The target is the flagellar secretion chaperone FliS from a Phycisphaerae bacterium. Its binding site is a broad, mostly helical surface, met here by a 69-residue minibinder. All the structures and binding effects below are computed, and none has been measured.

Target sequence: MSQYDKAKSEYLRTKILTASPEELQLMLYDGAIKFTEEARLAISEGRLEEAHAASVRAQNIVLELSSSLDHEAEPELCGKLASLYNFIYRRLIEGNVKRDAAALEDALKILTYQRETWEMLMAKLAAQKKADQAEVEDGNPAEEPAERPSLSLSV

Starting binder sequence: RERVPKAAAALLYDENEDFADIIGDADDEVEVSEDELVSFLFSLYKAMRGNMDEEELREAVEENLVGDQ

Folding the sequences together gives this model.
């Protein structure tokens, strides 16, 4: 067993232990995209066992995303998101079972746009946190960005 | 103002979702006001953080990404 494998695992675990909830969410999107891309590549090269393994990992992440939805907080949006994740899940299965690269590409497109949307959110939260830190130096308490995402609008 | 992919805007505005149409238009962008974008992102944040506390989320990420499970 190489020290490289142990160090990479420990680095990833340390990153996970210190990541904000928003960063953890982004890591789930990144993982789903990575495994969907791996499944697509493996199908194109005829490595079907690898394609299946990667697809199952992507499927599991999509299930985690769907199960995280708070339907009580945002019932209409969560209904749309649940339907969206169910669609992604079915396309991952269809792409793997039927060796259908177009189905995997559909899943990849939607996952990529979900990730981009989450990045926009993180950028707004980061801008708010920077503004809050400047206010703390002036002696005023600042709000925690992660628990109350208040976005300041520049005018 | 802000340009977002049509797929993301569909979650914001459309009450009838046809994901096949959304995929076909996925590369298109639409303009939304900054106020609309901020409101949507805030709602998305609430929707996605909900049923899994931070420790559960951290465990889920480890199980799915580290490959030790």
């Amino acid at each position: 067993m190489s020290q490289y494998d142990k160090a990479k695992s420990e680095y990833l675990r340390t990153k996970i232990l210190t990541a904000s909830p928003e960063e953890l969410q982004l890591m789930l999107y990144d993982g789903a995209i990575k495994f969907t891309e791996e499944a697509r590549l493996a199908i194109s090269e005829g490595r079907l066992e690898e394609a299946h393994a990667a697809s199952v990992r992507a499927q599991n992440i999509v299930l985690e995303l769907s199960s995280s939805l708070d339907h009580e907080a945002e019932p209409e949006l969560c209904g749309k998101l649940a339907s969206l994740y169910n669609f992604i899940y079915r396309r991952l299965i269809e792409g793997n079972v039927k060796r259908d690269a177009a189905a995997l590409e559909d899943a990849l497109k939607i996952l990529t746009y979900q990730r981009e949307t989450w990045e926009m959110l993180m950028a707004k939260l980061a801008a708010q946190k920077k503004a809050d830190q400047a206010e703390v130096e002036d002696g005023n308490p600042a709000e925690e960005p992660a628990e109350r995402p208040s976005l300041s609008l520049s005018v | 103002r802000e340009r977002v992919p049509k797929a993301a805007a569909a979650l914001l505005y459309d009450e009838n979702e046809d994901f096949a149409d959304i995929i076909g238009d996925a590369d298109d962008e639409v303009e939304v006001s900054e106020d609309e974008l901020v409101s949507f992102l805030f709602s998305l944040y609430k929707a996605m953080r909900g049923n899994m506390d931070e420790e559960e989320l951290r465990e889920a990420v480890e199980e799915n990404l580290v490959g030790d499970q």

Each step mutates the current lead, initially the starting binder, and is compared with it. Mutated residues belong to the binder, and the partners they touch belong to FliS.

Q: In the binder's third helix, Lys46 grazes target Asp70, Ala73 and Glu74, while Met48 lies against Gln25, Leu65, Leu69, Tyr85 and Trp118. What does p.Lys46Arg/p.Met48Gln do?

A: The design is predicted to bind better and becomes the current lead. Arg46 forms a salt bridge with Glu74. Gln48 keeps much of methionine's packing and hydrogen-bonds to Ser68, Tyr85 and the Leu65 backbone. An amide probably suits this partly polar pocket, though the two mutations' contributions cannot be separated.

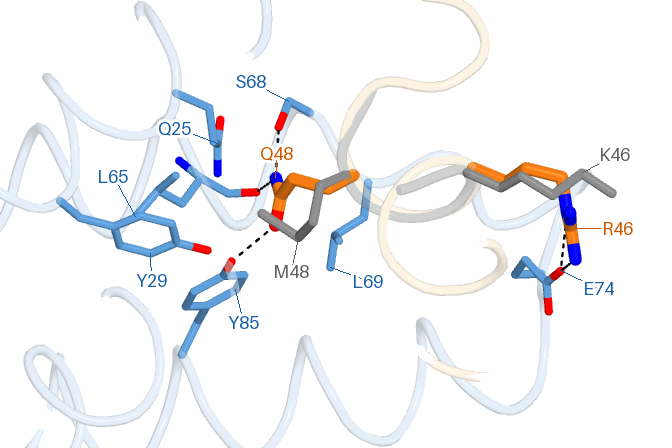
p.Lys46Arg/p.Met48Gln near Gln25, Ser68, Glu74 and Tyr85, with old side chains in gray, new ones in orange and target residues in blue. The close-ups each come from a single predicted structure, whose polar contacts are dashed; the text counts only contacts that most of the models share.

Q: On the same helix, Ser43 brushes Glu74 and Leu77. Ala47 touches both and shares a backbone hydrogen bond with Asp70. How does p.Ser43Phe/p.Ala47Met fare?

A: It is predicted to bind worse and is dropped. Phe43 rests on Glu74 and Leu77, and Met47 adds Cys78, but binder Leu44 loses Trp118. The added bulk may shift a closely seated helix.

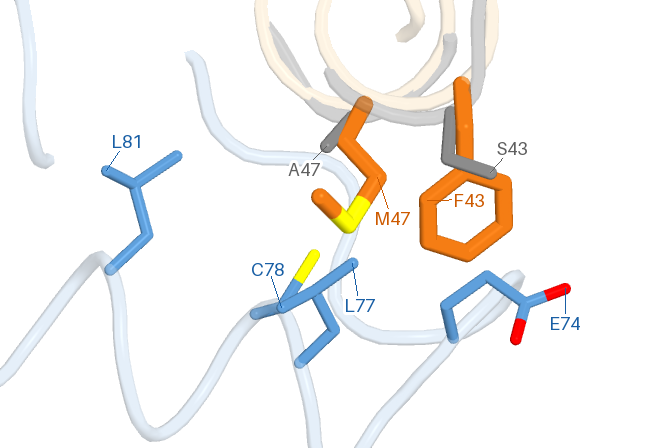
p.Ser43Phe/p.Ala47Met beside target Glu74, Leu77, Cys78 and Leu81.

Q: Glu2, in the binder's opening strand, forms a salt bridge with Lys124. What follows from p.Glu2Asp?

A: Predicted binding is about the same, so the current lead stays. The shorter Asp2 holds no lasting contact, suggesting that this bridge contributes little.

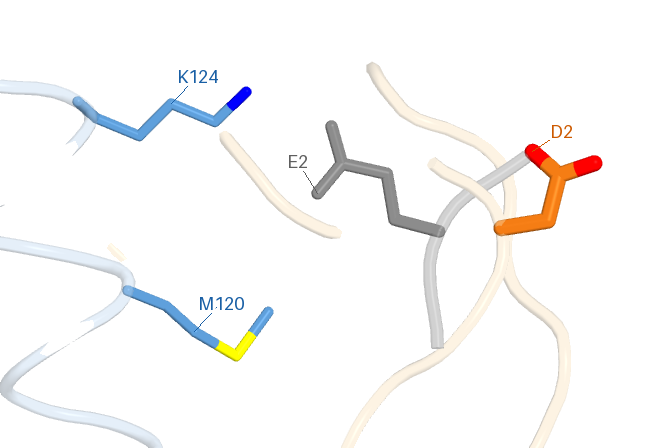
p.Glu2Asp with target Met120 and Lys124.

Q: What about p.Ser43Val, where the serine only skims Glu74 and Leu77?

A: There is no clear predicted change, and it is not kept. Val43 meets both residues, and more binder side chains gather around Leu77, while binder Arg49 loses a salt bridge with Glu64. These changes may cancel.

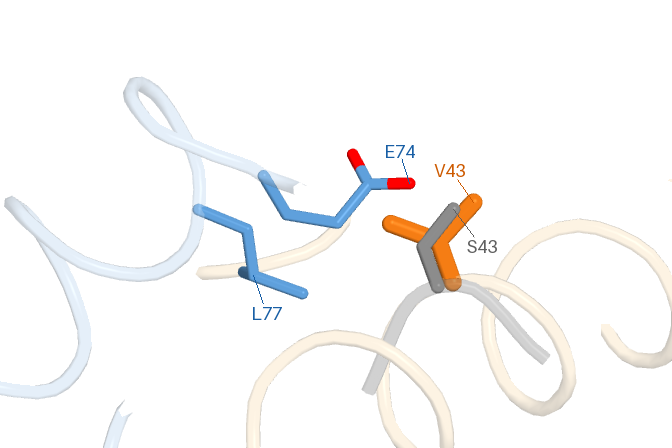
p.Ser43Val next to target Glu74 and Leu77.

Q: Leu12, in the first helix, has only a glancing contact with Lys80. What is the effect of p.Leu12Ser?

A: The prediction is essentially unchanged, and leucine stays. Ser12 has no stable partner, and neighbouring binder Leu11 loses Lys80 and Leu81. This edge of the interface appears forgiving.

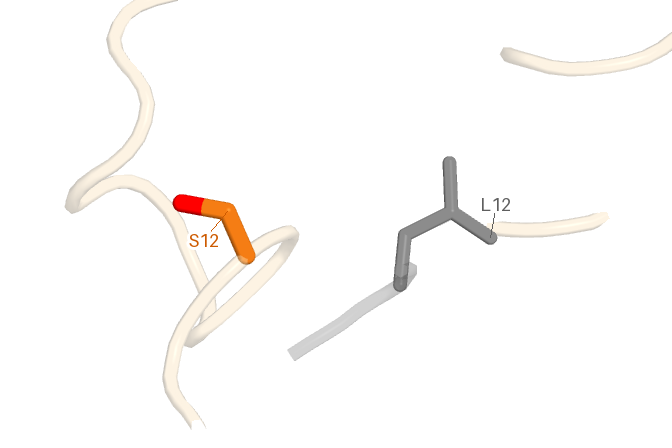
p.Leu12Ser, with the old binder laid onto the new pose and no target residue close enough to draw.

Q: Ala8 in the first helix touches Thr117, loop residue Asn51 grazes Asp70, and Val66 in the fourth helix contacts Leu12 and Arg13. What comes of p.Ala8Gln/p.Asn51Lys/p.Val66Leu?

A: This is a predicted gain, and all three mutations enter the current lead. Gln8 lies against Tyr113 and hydrogen-bonds to Gln114 and Thr117. Lys51 stretches along Ser68, Leu69 and Asp70, and Leu66 adds Ile16. Longer side chains plausibly reach surface the shorter ones miss, but none can be credited individually.

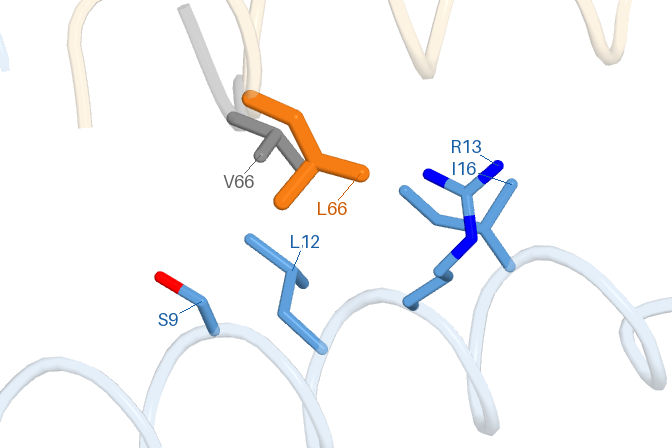
p.Val66Leu among target Ser9, Leu12, Arg13 and Ile16.

Q: Phe19, in the second helix, covers Ser83, Leu84 and Phe87. How does p.Phe19Trp compare?

A: It is predicted to bind about equally well and is not adopted. Trp19 keeps those partners and adds Ile110, while binder Ala20 loses Phe87. The patch seems to accept a larger ring without rewarding it.

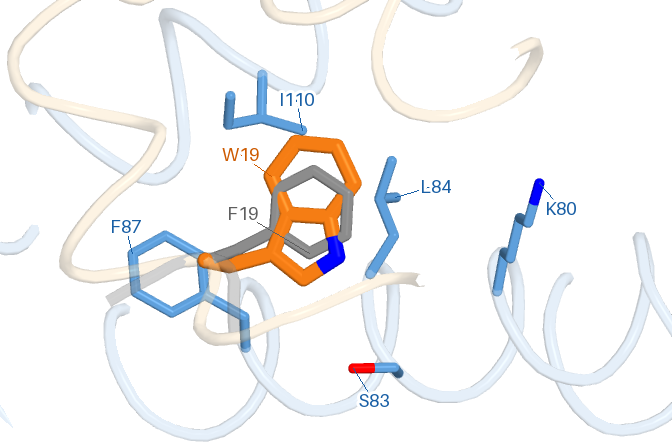
p.Phe19Trp against target Ser83, Leu84, Phe87 and Ile110.

Q: Pro5, in the opening strand, rests against Tyr113. What happens with p.Pro5His?

A: The design is predicted to bind more tightly and becomes the current lead. His5 still contacts Tyr113, binder Val4 regains contact with Met120, and binder Gln8 trades its hydrogen bond to Gln114 for one to the Tyr113 backbone. Histidine's ring may suit the tyrosine, or removing proline may relax the strand; the contacts do not settle it.

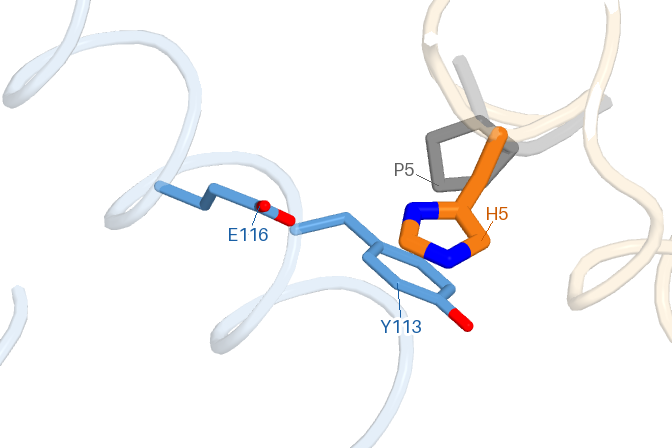
p.Pro5His beside target Tyr113 and Glu116.

Q: Ile23, in the second helix, meets Phe87, Asp106 and Ile110, whereas loop residue Met52 has no consistent partner. What does p.Ile23Leu/p.Met52Tyr bring?

A: It brings a predicted loss and is set aside. Leu23 adds Lys109, and Tyr52 hydrogen-bonds to Glu64 and Ser67 and touches Ser68. Binder Gln8 loses its bond to the Tyr113 backbone, and binder Phe19 leaves Ser83. The new contacts may disturb existing ones, but this step cannot assign the cause.

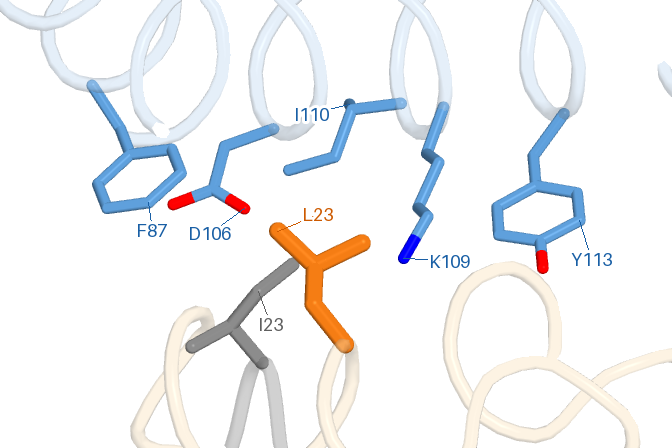
p.Ile23Leu with target Phe87, Asp106, Lys109 and Ile110.

Q: Asp68, in the binder's tail, makes no lasting contact, and Ile23 still meets Phe87, Asp106 and Ile110. How does p.Ile23Leu/p.Asp68Glu turn out?

A: It is predicted to bind more weakly, so the current lead stands. Glu68 finds no partner. Leu23 again reaches Lys109, while binder Asp27 stops leaning on that lysine. Suspicion falls on the mutation shared with the previous step.

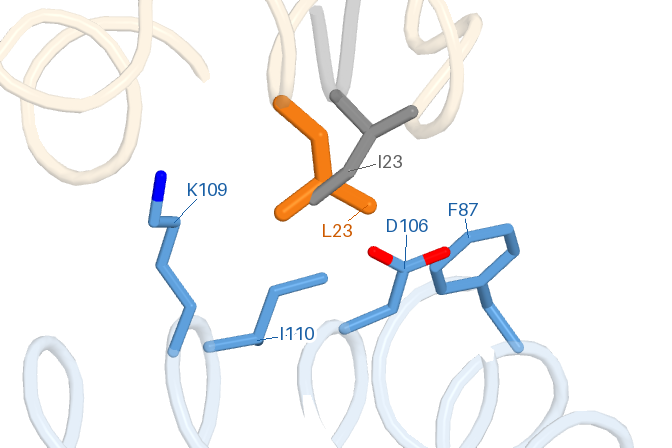
p.Ile23Leu facing target Phe87, Asp106, Lys109 and Ile110.

Q: Phe19 covers Ser83, Leu84 and Phe87. Leu65, in the fourth helix, touches Met27 and hydrogen-bonds through its backbone to Arg57. What results from p.Phe19Val/p.Leu65Phe?

A: A large predicted loss rules it out. Val19 retains only Leu84, and Phe65 touches Met27 and Gly31 but lacks the Arg57 bond. Since tryptophan is tolerated at 19, valine may be too small to cover that patch. Crowding by Phe65 could also contribute.

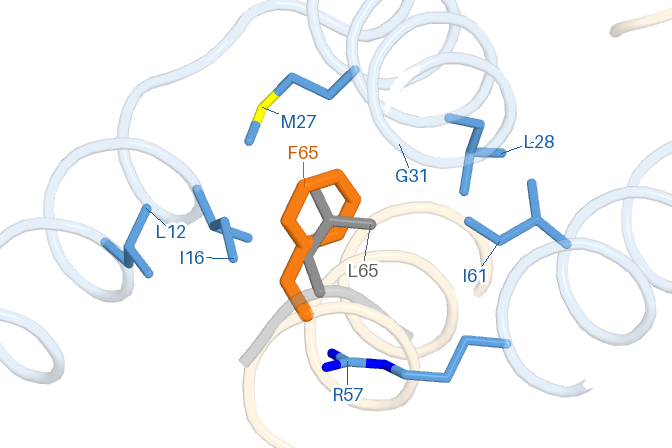
p.Leu65Phe near target Met27, Leu28, Gly31 and Arg57.

Q: Strand residue Arg3 has no regular partner, and loop residue Asp14 makes a backbone hydrogen bond to Lys80. Arg49, in the third helix, hydrogen-bonds to Gln25 and lies against Trp118. What does p.Arg3Leu/p.Asp14Glu/p.Arg49Val do?

A: It is predicted to bind much worse and is discarded. Leu3 remains unengaged, Glu14 merely grazes Lys80, and Val49 touches Gln25 and Trp118 with a side chain that cannot hydrogen-bond. Binder His5 also loses Tyr113. The missing polar bonds are plausible causes, though no mutation is isolated.

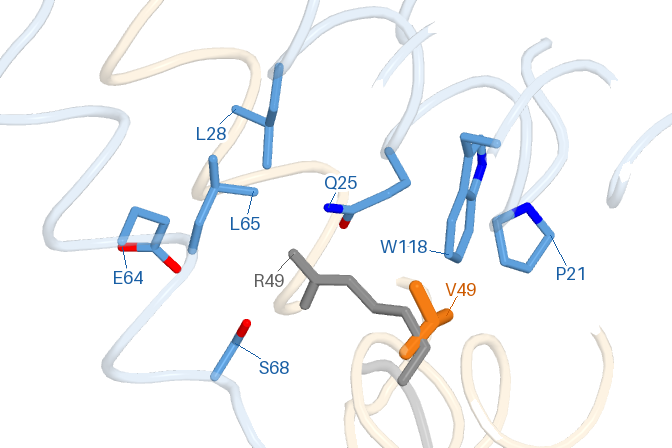
p.Arg49Val near target Gln25, Glu64 and Trp118.

Q: What does p.Ile23Leu do by itself, at the position facing Phe87, Asp106 and Ile110?

A: Alone, it is predicted to bind worse, and isoleucine stays. Leu23 keeps these partners and adds Lys109, which again loses its packing with binder Asp27. Isoleucine's branching close to the backbone may fit better here. This mutation could account for the predicted losses of both earlier pairs containing it.

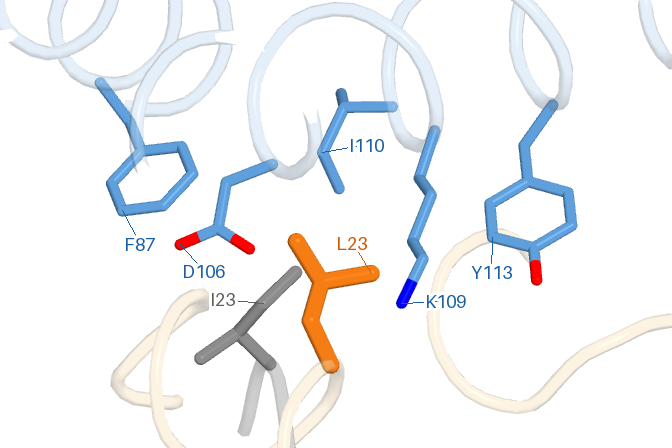
p.Ile23Leu among target Phe87, Asp106, Lys109, Ile110 and Tyr113.

Q: And p.Asp68Glu by itself, where the tail aspartate has no persistent contact?

A: Predicted binding holds level, and the mutation is not retained. Glu68 is equally unengaged, as expected for a conservative change at a loose end. This supports Leu23 as the cause of their joint predicted loss.

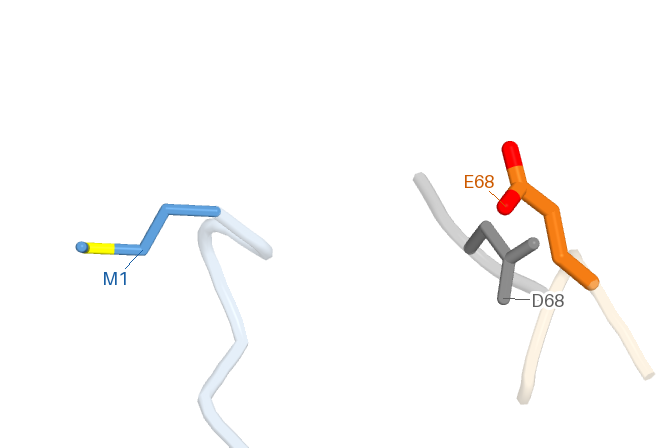
p.Asp68Glu with target Met1.

Q: Arg46 forms a salt bridge with Glu74, and Lys51 runs along Ser68, Leu69 and Asp70. Glu62, in the fourth helix, pairs with Arg13. How does p.Arg46Lys/p.Lys51Asn/p.Glu62Leu fare?

A: The prediction is about even, leaving the current lead in place. Lys46 also bridges to Glu74, Asn51 only brushes Asp70, and Leu62 replaces the charge pair with packing against Arg13 and Ile16. That packing may offset what is lost, or the two reverted positions may matter little.

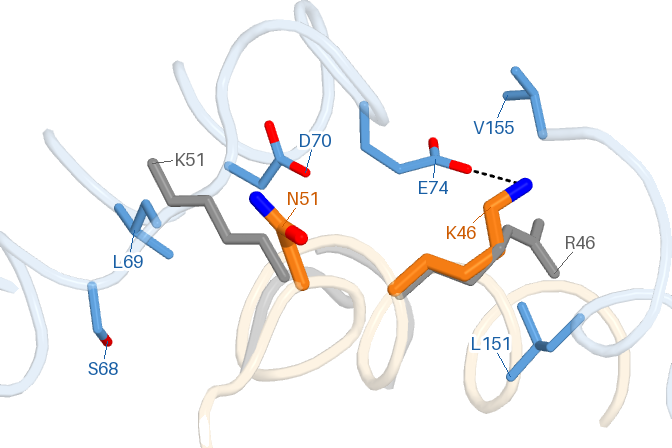
p.Arg46Lys/p.Lys51Asn near target Ser68, Leu69, Asp70 and Glu74.

Q: Leu44, in the third helix, sits against Leu81 and Trp118. Glu62 pairs with Arg13, and terminal Gln69 skims Arg57. What follows from p.Leu44Ser/p.Glu62Gln/p.Gln69Trp?

A: The design is predicted to bind more weakly and is dropped. Ser44 makes only faint contacts, Gln62 exchanges the salt bridge for contact with Ile16, and Trp69 still just skims Arg57. The previous step tolerates losing that bridge, so a gap in the hydrophobic packing at 44 is the likelier cause.

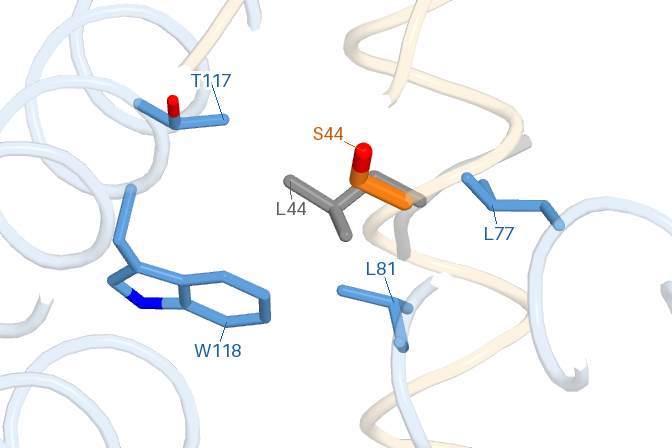
p.Leu44Ser facing target Leu77, Leu81, Thr117 and Trp118.

Q: Tyr13, in the first helix, lightly touches Lys80. What is the effect of p.Tyr13Ser?

A: No real difference is predicted, and tyrosine stays. The Ser13 backbone hydrogen-bonds to Lys80 as binder Leu11 loses its own such bond. One probably substitutes for the other, with the ring contributing little.

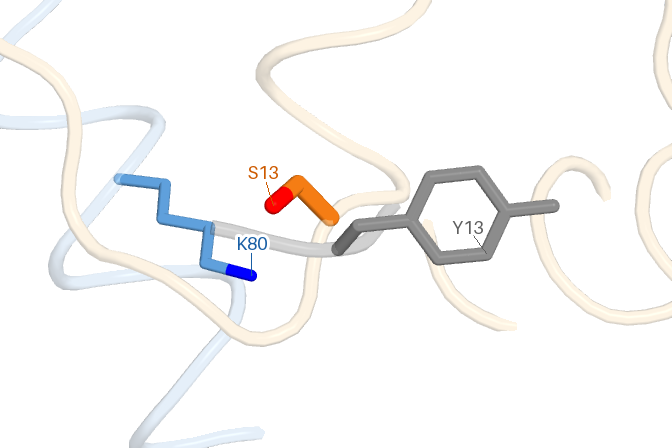
p.Tyr13Ser beside target Lys80.

Q: Leu41, in the third helix, contacts Met120, Leu121 and Lys124. Glu54, in the fourth, touches Pro21, and Gln69 grazes Arg57. What comes of p.Leu41Ile/p.Glu54Asp/p.Gln69Asp?

A: The result is a predicted loss, and none is kept. Ile41 no longer reaches Lys124, Asp54 keeps Pro21, and Asp69 has no lasting partner. Binder Gln48 also loses Gln25. Altered branching at 41 may unsettle the helix, although the other mutations cannot be excluded.

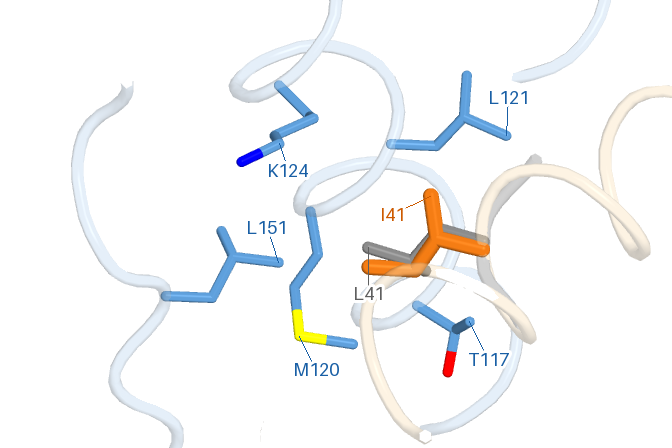
p.Leu41Ile with target Thr117, Met120, Leu121 and Lys124.

Q: Tyr45, in the third helix, hydrogen-bonds to Glu22 and lies against Trp118, Leu121 and Leu125, while Glu54 touches Pro21. How does p.Tyr45Arg/p.Glu54Ile compare?

A: It is predicted to bind about as well, and the current lead is retained. Arg45 forms a salt bridge with Glu22 and keeps both leucines but loses Trp118. Ile54 still touches Pro21. The charge pair may compensate for the lost aromatic contact.

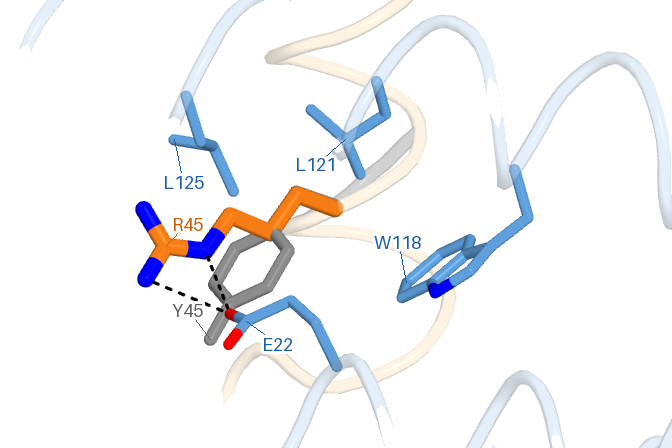
p.Tyr45Arg among target Glu22, Trp118, Leu121 and Leu125.

The best design overall carries p.Pro5His/p.Ala8Gln/p.Lys46Arg/p.Met48Gln/p.Asn51Lys/p.Val66Leu. It is predicted to bind far better than the starting binder, and its interface is modelled with confidence.

Final binder sequence: RERVHKAQAALLYDENEDFADIIGDADDEVEVSEDELVSFLFSLYRAQRGKMDEEELREAVEENLLGDQ

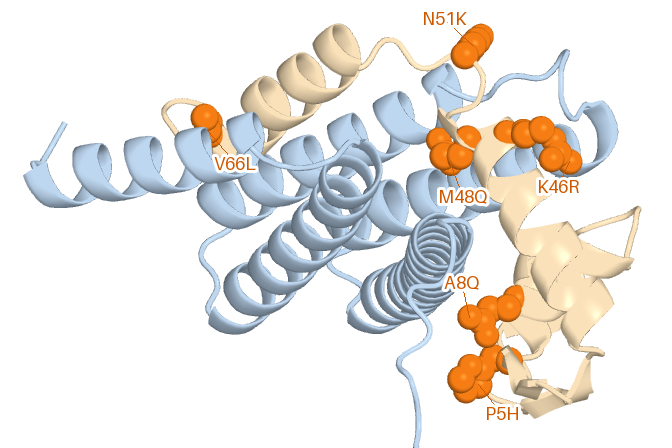
The whole final complex, with the target in pale blue, the binder in pale orange and side chains that differ from the start as orange spheres.

The predictions favor a hydrophobic core with well-placed polar groups. In the binder's third helix, that means leucines at 41 and 44 against target Met120, Leu121, Leu81 and Trp118. It also means glutamine at 48 bonding to Ser68 and Tyr85, arginine at 49 reaching Gln25, a positive charge at 46 facing Glu74, and tyrosine or arginine at 45 beside Glu22. Much of this evidence comes from combined mutations.

Around target Phe87, the predictions favor an aromatic at binder position 19 and isoleucine at 23. Near target Tyr113 they favor histidine at 5, accompanied in the best design by glutamine at 8. In the fourth helix, binder Val61, Leu65 and Leu66 together cover target Leu12, Ile16, Leu24 and Met27, while binder Arg58, never varied here, bonds to the target backbone.

The clearest thing to avoid is leucine at 23. Combined mutations also argue against added bulk at 43 and 47 together, phenylalanine at 65, isoleucine at 41, and small side chains at 19, 44 or 49. The substitutions tried at binder positions 2, 12, 13 and 68 make little predicted difference.